# Substitutions in a nanobody modelled against ThiS

## The starting design

The starting design is a nanobody (VHH) that sits against the sulfur carrier protein ThiS from Campylobacterales, using CDR2 and CDR3. The structures and binding effects described here are computed, and none has been measured.

Target sequence: MQIFINGQAQEVSAPNIDSLIQTLGIEKRVCAVALNEQVVKKEEWGNTPLHENDRLECLQFMGGG

Starting nanobody sequence: QVQLVESGGGLVQAGGSLRLSCTASGRIPDDYVVAWFRQAPGKERDRVSAIAWADGATWYHDSVKGRFTISRDNAKNTVYLQMNSLKPEDTAVYYCAAGELEKWFIEDEYAYWGQGTQVTVSS

Numbering is sequential along each chain and follows no antibody scheme.

In CDR2, binder Ala57 rests on target Cys31, Leu59, Gln60 and Phe61, while binder Thr58 pairs its backbone with that of Gln60. Binder Trp59 hydrogen-bonds to target Glu57 and lies against Leu59.

In CDR3, binder Leu101 and Trp104 cover strand residues that include target Ala32. Binder Glu102 forms a salt bridge with target Lys41, binder Phe105 meets target Ala34, Glu37 and Glu57, and binder Ile106 leans on target Val39.

Each step alters the incumbent, the best design so far, and is compared with it.

## Step 1: K103Y

Relative to the starting design, K103Y makes the predicted interaction with the target stronger. Binder Lys103 only grazes target Val39. Tyrosine also brushes target Lys41, against which binder Glu102 now packs. Removing a positive charge near that lysine may account for the gain. This variant becomes the incumbent.

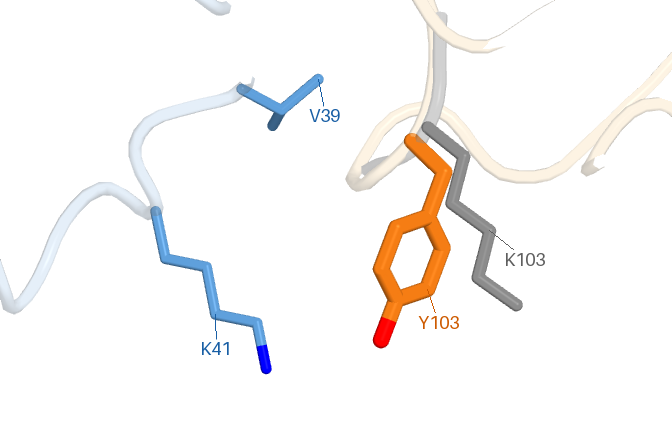
K103Y beside target Val39 and Lys41, with the old side chain gray, the new one orange and target residues blue. Dashes in these pictures mark polar contacts in a single prediction; some don't hold up in repeat predictions, and the text doesn't count them.

## Step 2: W59Y

Following W59Y, the complex is predicted to be far less stable. In the incumbent, binder Trp59 hydrogen-bonds to target Glu57 and covers Glu57, Cys58 and Leu59. The tyrosine variant cannot be placed reliably, so its contacts are unknown, but a smaller ring may cover this strand poorly. Trp59 stays.

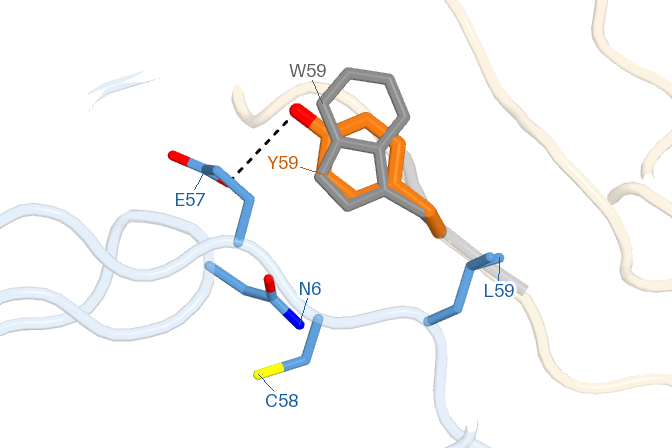
W59Y with target Asn6, Glu57, Cys58 and Leu59.

## Step 3: Y103R and F105Y

With Y103R and F105Y together, recognition of the target is expected to deteriorate. Binder Tyr105 keeps the phenylalanine's partners, whereas Arg103 loses the light contact with target Lys41 and restores a positive charge nearby. Binder Trp104 also parts from target Cys58, and binder Ile106 from target Val39. This step cannot apportion the loss, and neither substitution is kept.

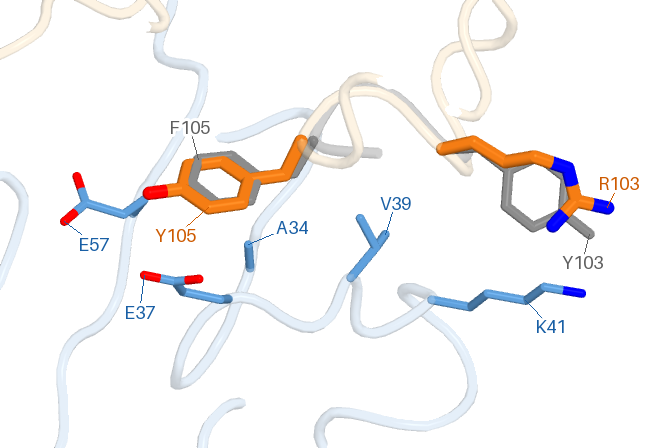
Y103R and F105Y with target Ala34, Glu37, Val39, Lys41 and Glu57.

## Step 4: W104I

Predicted affinity after W104I is greatly reduced. Binder Trp104 spans two stretches of target strand, at Ala32 and Val33 and from Glu57 to Leu59. With isoleucine, no dependable binding arrangement emerges. It is hydrophobic but probably too short to bridge the same surface, and Trp104 is retained.

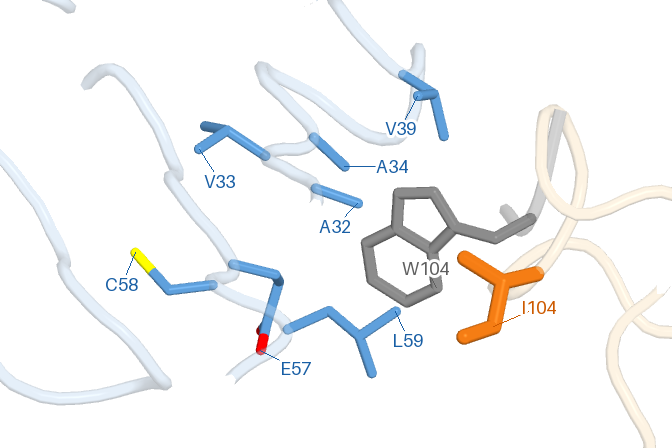
W104I among target Ala32, Val33, Ala34, Val39, Glu57, Cys58 and Leu59.

## Step 5: W59H

The modelled interface after W59H is much less stable. Binder His59 preserves the hydrogen bond to target Glu57 and still touches Leu59, but it misses Cys58. Binder Leu101 also loses target Ala32. The hydrogen bond alone appears insufficient without the broad indole surface, and the incumbent stands.

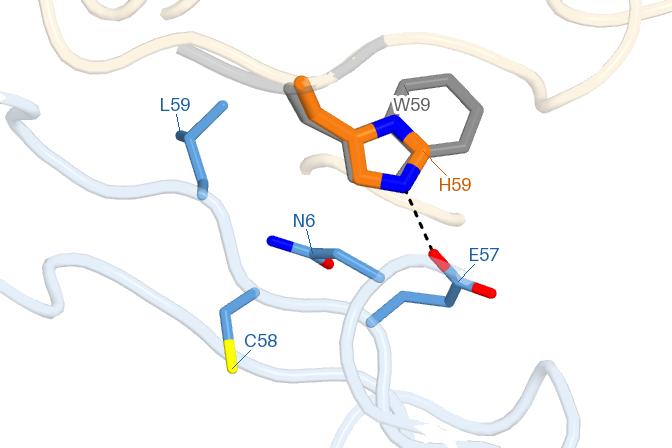
W59H with target Asn6, Glu57, Cys58 and Leu59.

## Step 6: A50S and Y103F

Relative to the incumbent, A50S with Y103F makes the predicted interaction neither appreciably stronger nor weaker. Binder Ser50, like alanine, only skims target Leu59, and binder Phe103 brushes target Val39 but no longer Lys41. Binder Asp62 gains contact with target Gly7 as binder Leu101 loses target Ala32. The tyrosine hydroxyl seems dispensable here, although opposing effects could cancel. The pair is not adopted.

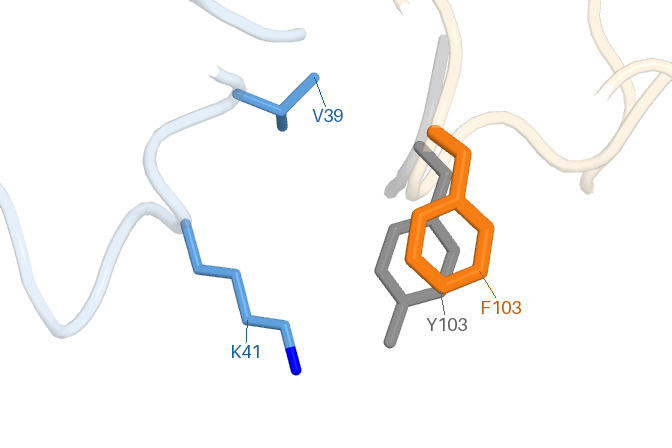
Y103F beside target Val39 and Lys41.

## Step 7: D55E

Following D55E, the modelled complex is about equally stable. Binder Asp55, in CDR2, makes glancing contact with target Cys31 and Phe61, and glutamate grazes only Phe61. Neither acid engages the target closely, which may explain why the added length matters little. Asp55 remains.

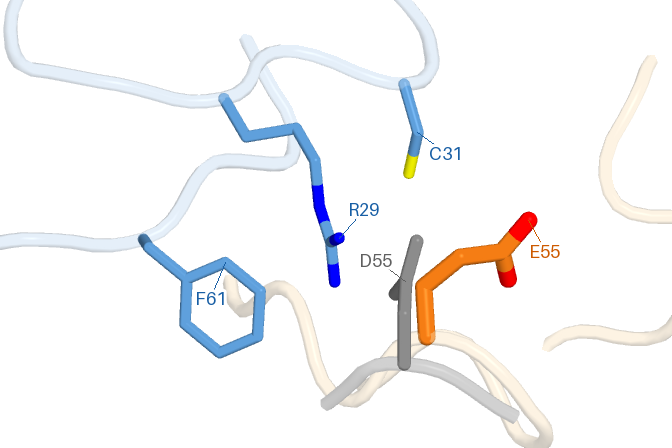
D55E near target Arg29, Cys31 and Phe61.

## Step 8: D55E and T58Y

When D55E is combined with T58Y, predicted recognition continues essentially unaltered. Binder Glu55 now lies against target Phe61, and binder Tyr58 reaches target Met62, yet the extra packing brings no evident benefit. The hydrogen bond to target Gln60 survives, as befits a bond between backbones. The incumbent is unchanged.

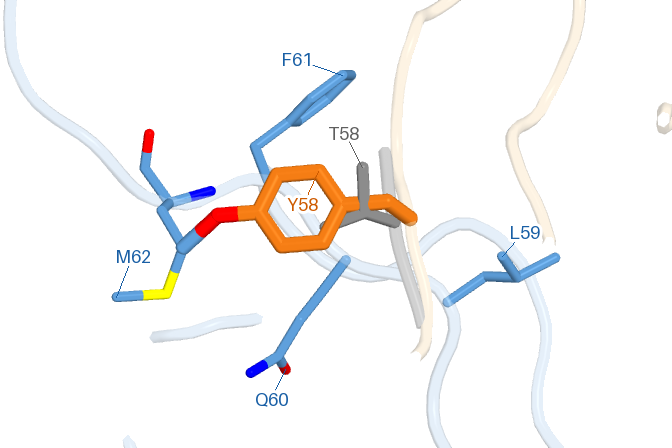
T58Y with target Leu59, Gln60, Phe61 and Met62.

## Step 9: F105W

Predicted affinity after F105W is improved. Binder Trp105 keeps the phenylalanine's contacts with target Ala34, Glu37 and Glu57 and adds a hydrogen bond to Glu37. An indole offers both a flat face and an NH donor, which probably suits this partly acidic patch. F105W joins K103Y in the incumbent.

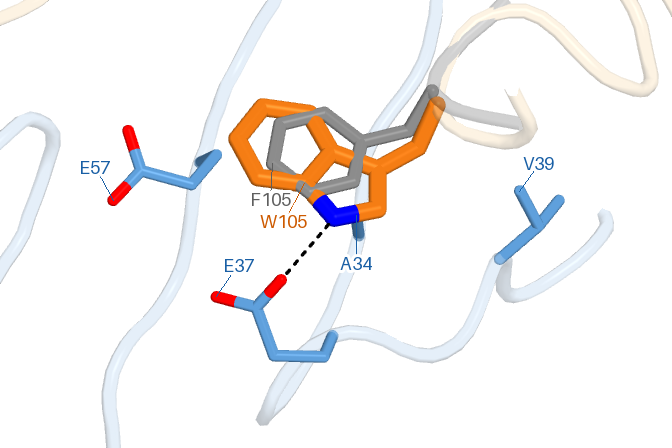
F105W with target Ala34, Glu37, Val39 and Glu57.

## Step 10: D55H and A57G

The modelled interface after D55H and A57G is more stable. Where aspartate scarcely touches the target, binder His55 hydrogen-bonds to the backbone of target Lys28 and packs against Arg29 and Cys31. Binder Gly57 gives up the alanine's packing on target Leu59 and Gln60, merely skimming them and Phe61. Losing the methyl group may let histidine settle against the target loop, but the two contributions are not separated. Both substitutions are carried forward.

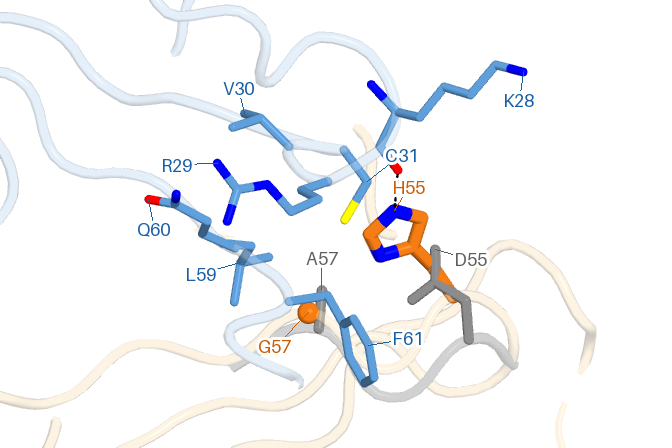
D55H and A57G with target Lys28, Arg29, Cys31, Leu59, Gln60 and Phe61.

## Step 11: W59D

Relative to the incumbent, W59D makes the predicted interaction far weaker. The variant has no credible placement on the target. Aspartate removes the ring that covers target Glu57, Cys58 and Leu59, and would put a negative charge near Glu57. As with tyrosine and histidine, lost surface is a likely cause. Binder Trp59 is kept.

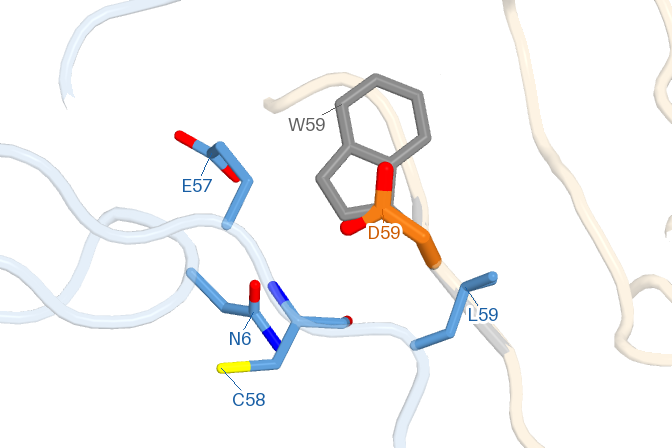
W59D laid onto the earlier design's pose, with target Asn6, Glu57, Cys58 and Leu59.

## Step 12: Y103R

Following Y103R alone, the complex is predicted to be less stable. In the current incumbent, binder Tyr103 both hydrogen-bonds to and rests on target Lys41. Arginine does neither and only grazes target Val39, where packing passes from binder Ile106 to Trp104. Together with steps 1 and 3, this suggests that a cation is poorly suited beside Lys41. Tyr103 stays.

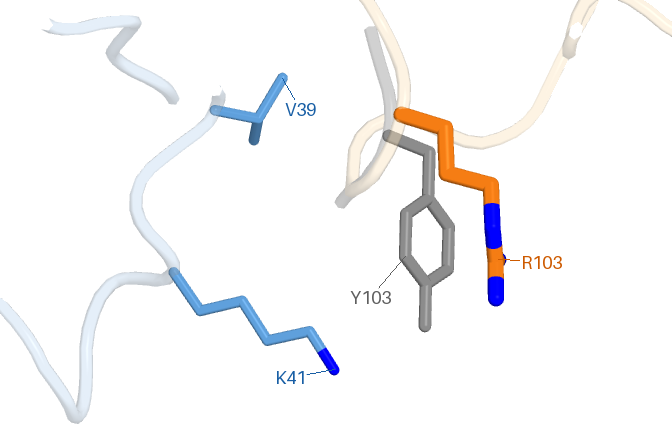
Y103R beside target Val39 and Lys41.

## Step 13: H55W and W104I

With H55W and W104I, recognition is expected to deteriorate sharply, and no trustworthy pose is found. The pair removes binder His55 from the target's Lys28 loop and binder Trp104 from the strands, where it now also hydrogen-bonds to the backbone of target Val33. Because W104I alone causes a large loss in step 4, little can be concluded about Trp55. Both are discarded.

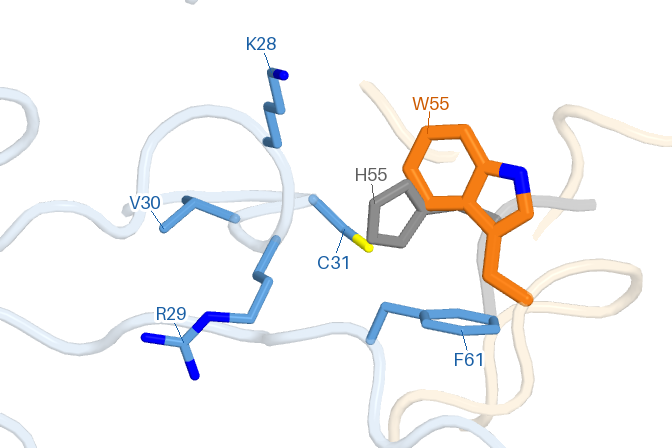
H55W with target Lys28, Arg29, Val30, Cys31 and Phe61.

## Step 14: G57D

Predicted affinity after G57D is greatly reduced. Unlike glycine, binder Asp57 forms a salt bridge with target Arg29 and presses against Cys31, Leu59, Gln60 and Phe61. However, binder His55 loses its hydrogen bond to the target Lys28 backbone. Crowding, or the cost of burying a charge, may outweigh the new contacts. Gly57 is retained.

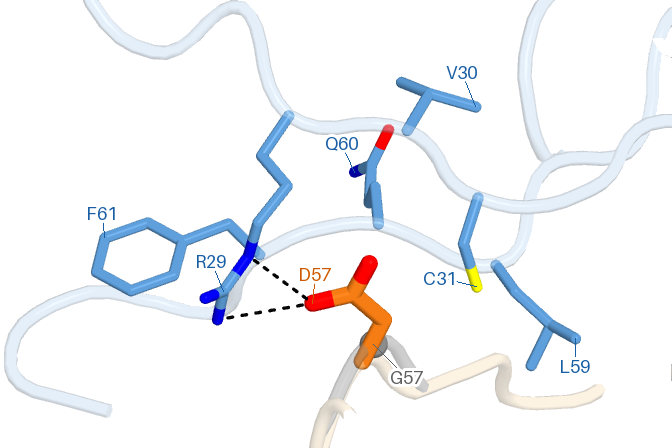
G57D with target Arg29, Cys31, Leu59, Gln60 and Phe61.

## Step 15: H55M and I106R

The modelled interface after H55M and I106R is much less stable. Binder Met55 keeps target Cys31 but loses Arg29 and the bond to the Lys28 backbone. Binder Arg106 only brushes target Val39, on which isoleucine packs, and binder Leu101 loses target Cys31. Either substitution could be responsible, and neither is adopted.

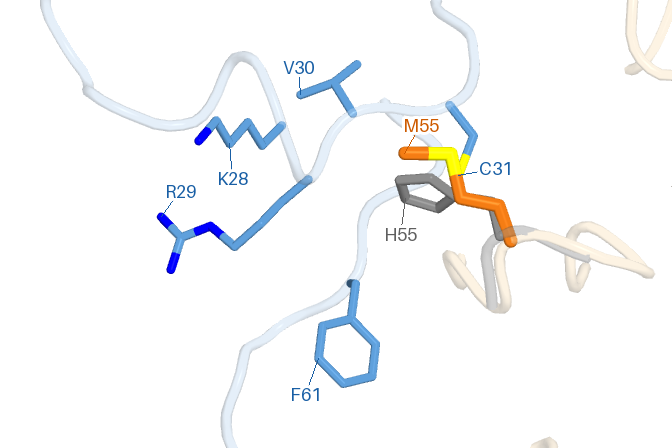
H55M with target Lys28, Arg29, Val30, Cys31 and Phe61.

## Step 16: H55G

Relative to the incumbent, H55G makes the predicted interaction far weaker. Binder Gly55 loses the histidine's hold on target Lys28 and Arg29 and hardly reaches Cys31. Binder Ala52 gains contact with Cys31 as binder Leu101 loses it. This single substitution indicates that the histidine side chain matters, at least alongside Gly57. His55 stays.

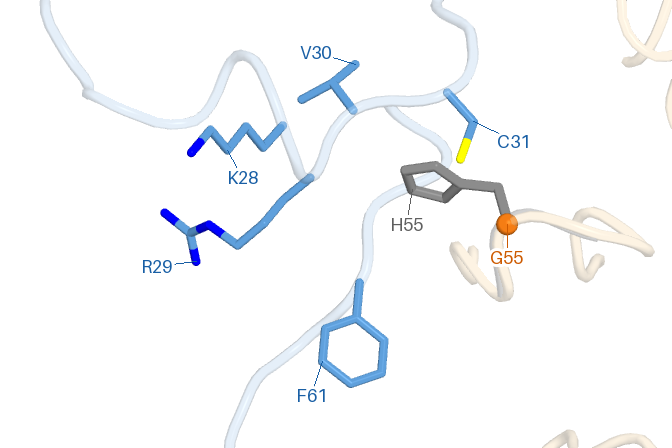
H55G with target Lys28, Arg29, Val30, Cys31 and Phe61.

## The best design

The best design is the incumbent from step 10, carrying D55H, A57G, K103Y and F105W. It is predicted to bind far better than the starting design, with moderate confidence in the modelled interface.

Final nanobody sequence: QVQLVESGGGLVQAGGSLRLSCTASGRIPDDYVVAWFRQAPGKERDRVSAIAWAHGGTWYHDSVKGRFTISRDNAKNTVYLQMNSLKPEDTAVYYCAAGELEYWWIEDEYAYWGQGTQVTVSS

Its framework also meets the target: binder Asp62 forms a salt bridge with target Arg55, and binder Lys65 hydrogen-bonds to the backbone of target Asn6. Binder Glu102 keeps its salt bridge with target Lys41, although it lies near the like charge of target Glu43.

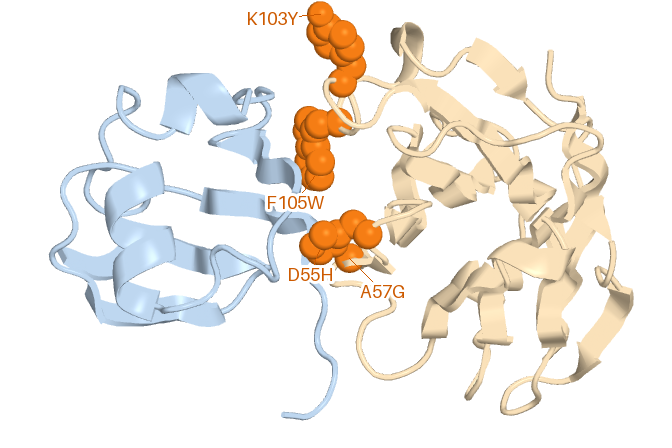
The final complex, with the target pale blue, the binder pale orange and side chains that differ from the start as orange spheres.

## What the predictions favor

The predictions favor large aromatic side chains over the target's strands, with tryptophan at binder positions 59 and 104 covering target Ala32 to Ala34 and Glu57 to Leu59. Every smaller replacement tried at either position causes a large predicted loss. Tryptophan is also preferred at binder position 105, where it can hydrogen-bond to target Glu37.

Beside target Lys41, binder position 103 does best with a neutral aromatic residue, namely tyrosine or possibly phenylalanine. At the target's Lys28 loop, the favored binder combination is His55, reaching the backbone, with a compact Gly57. The contacts of binder Thr58, Leu101, Glu102 and Ile106 persist in the best design, but their individual worth is untested.

The predictions argue against shrinking the tryptophans at binder positions 59 and 104, placing a positive charge at 103, stripping the side chain from His55, or introducing aspartate at 57, even though it gains a salt bridge.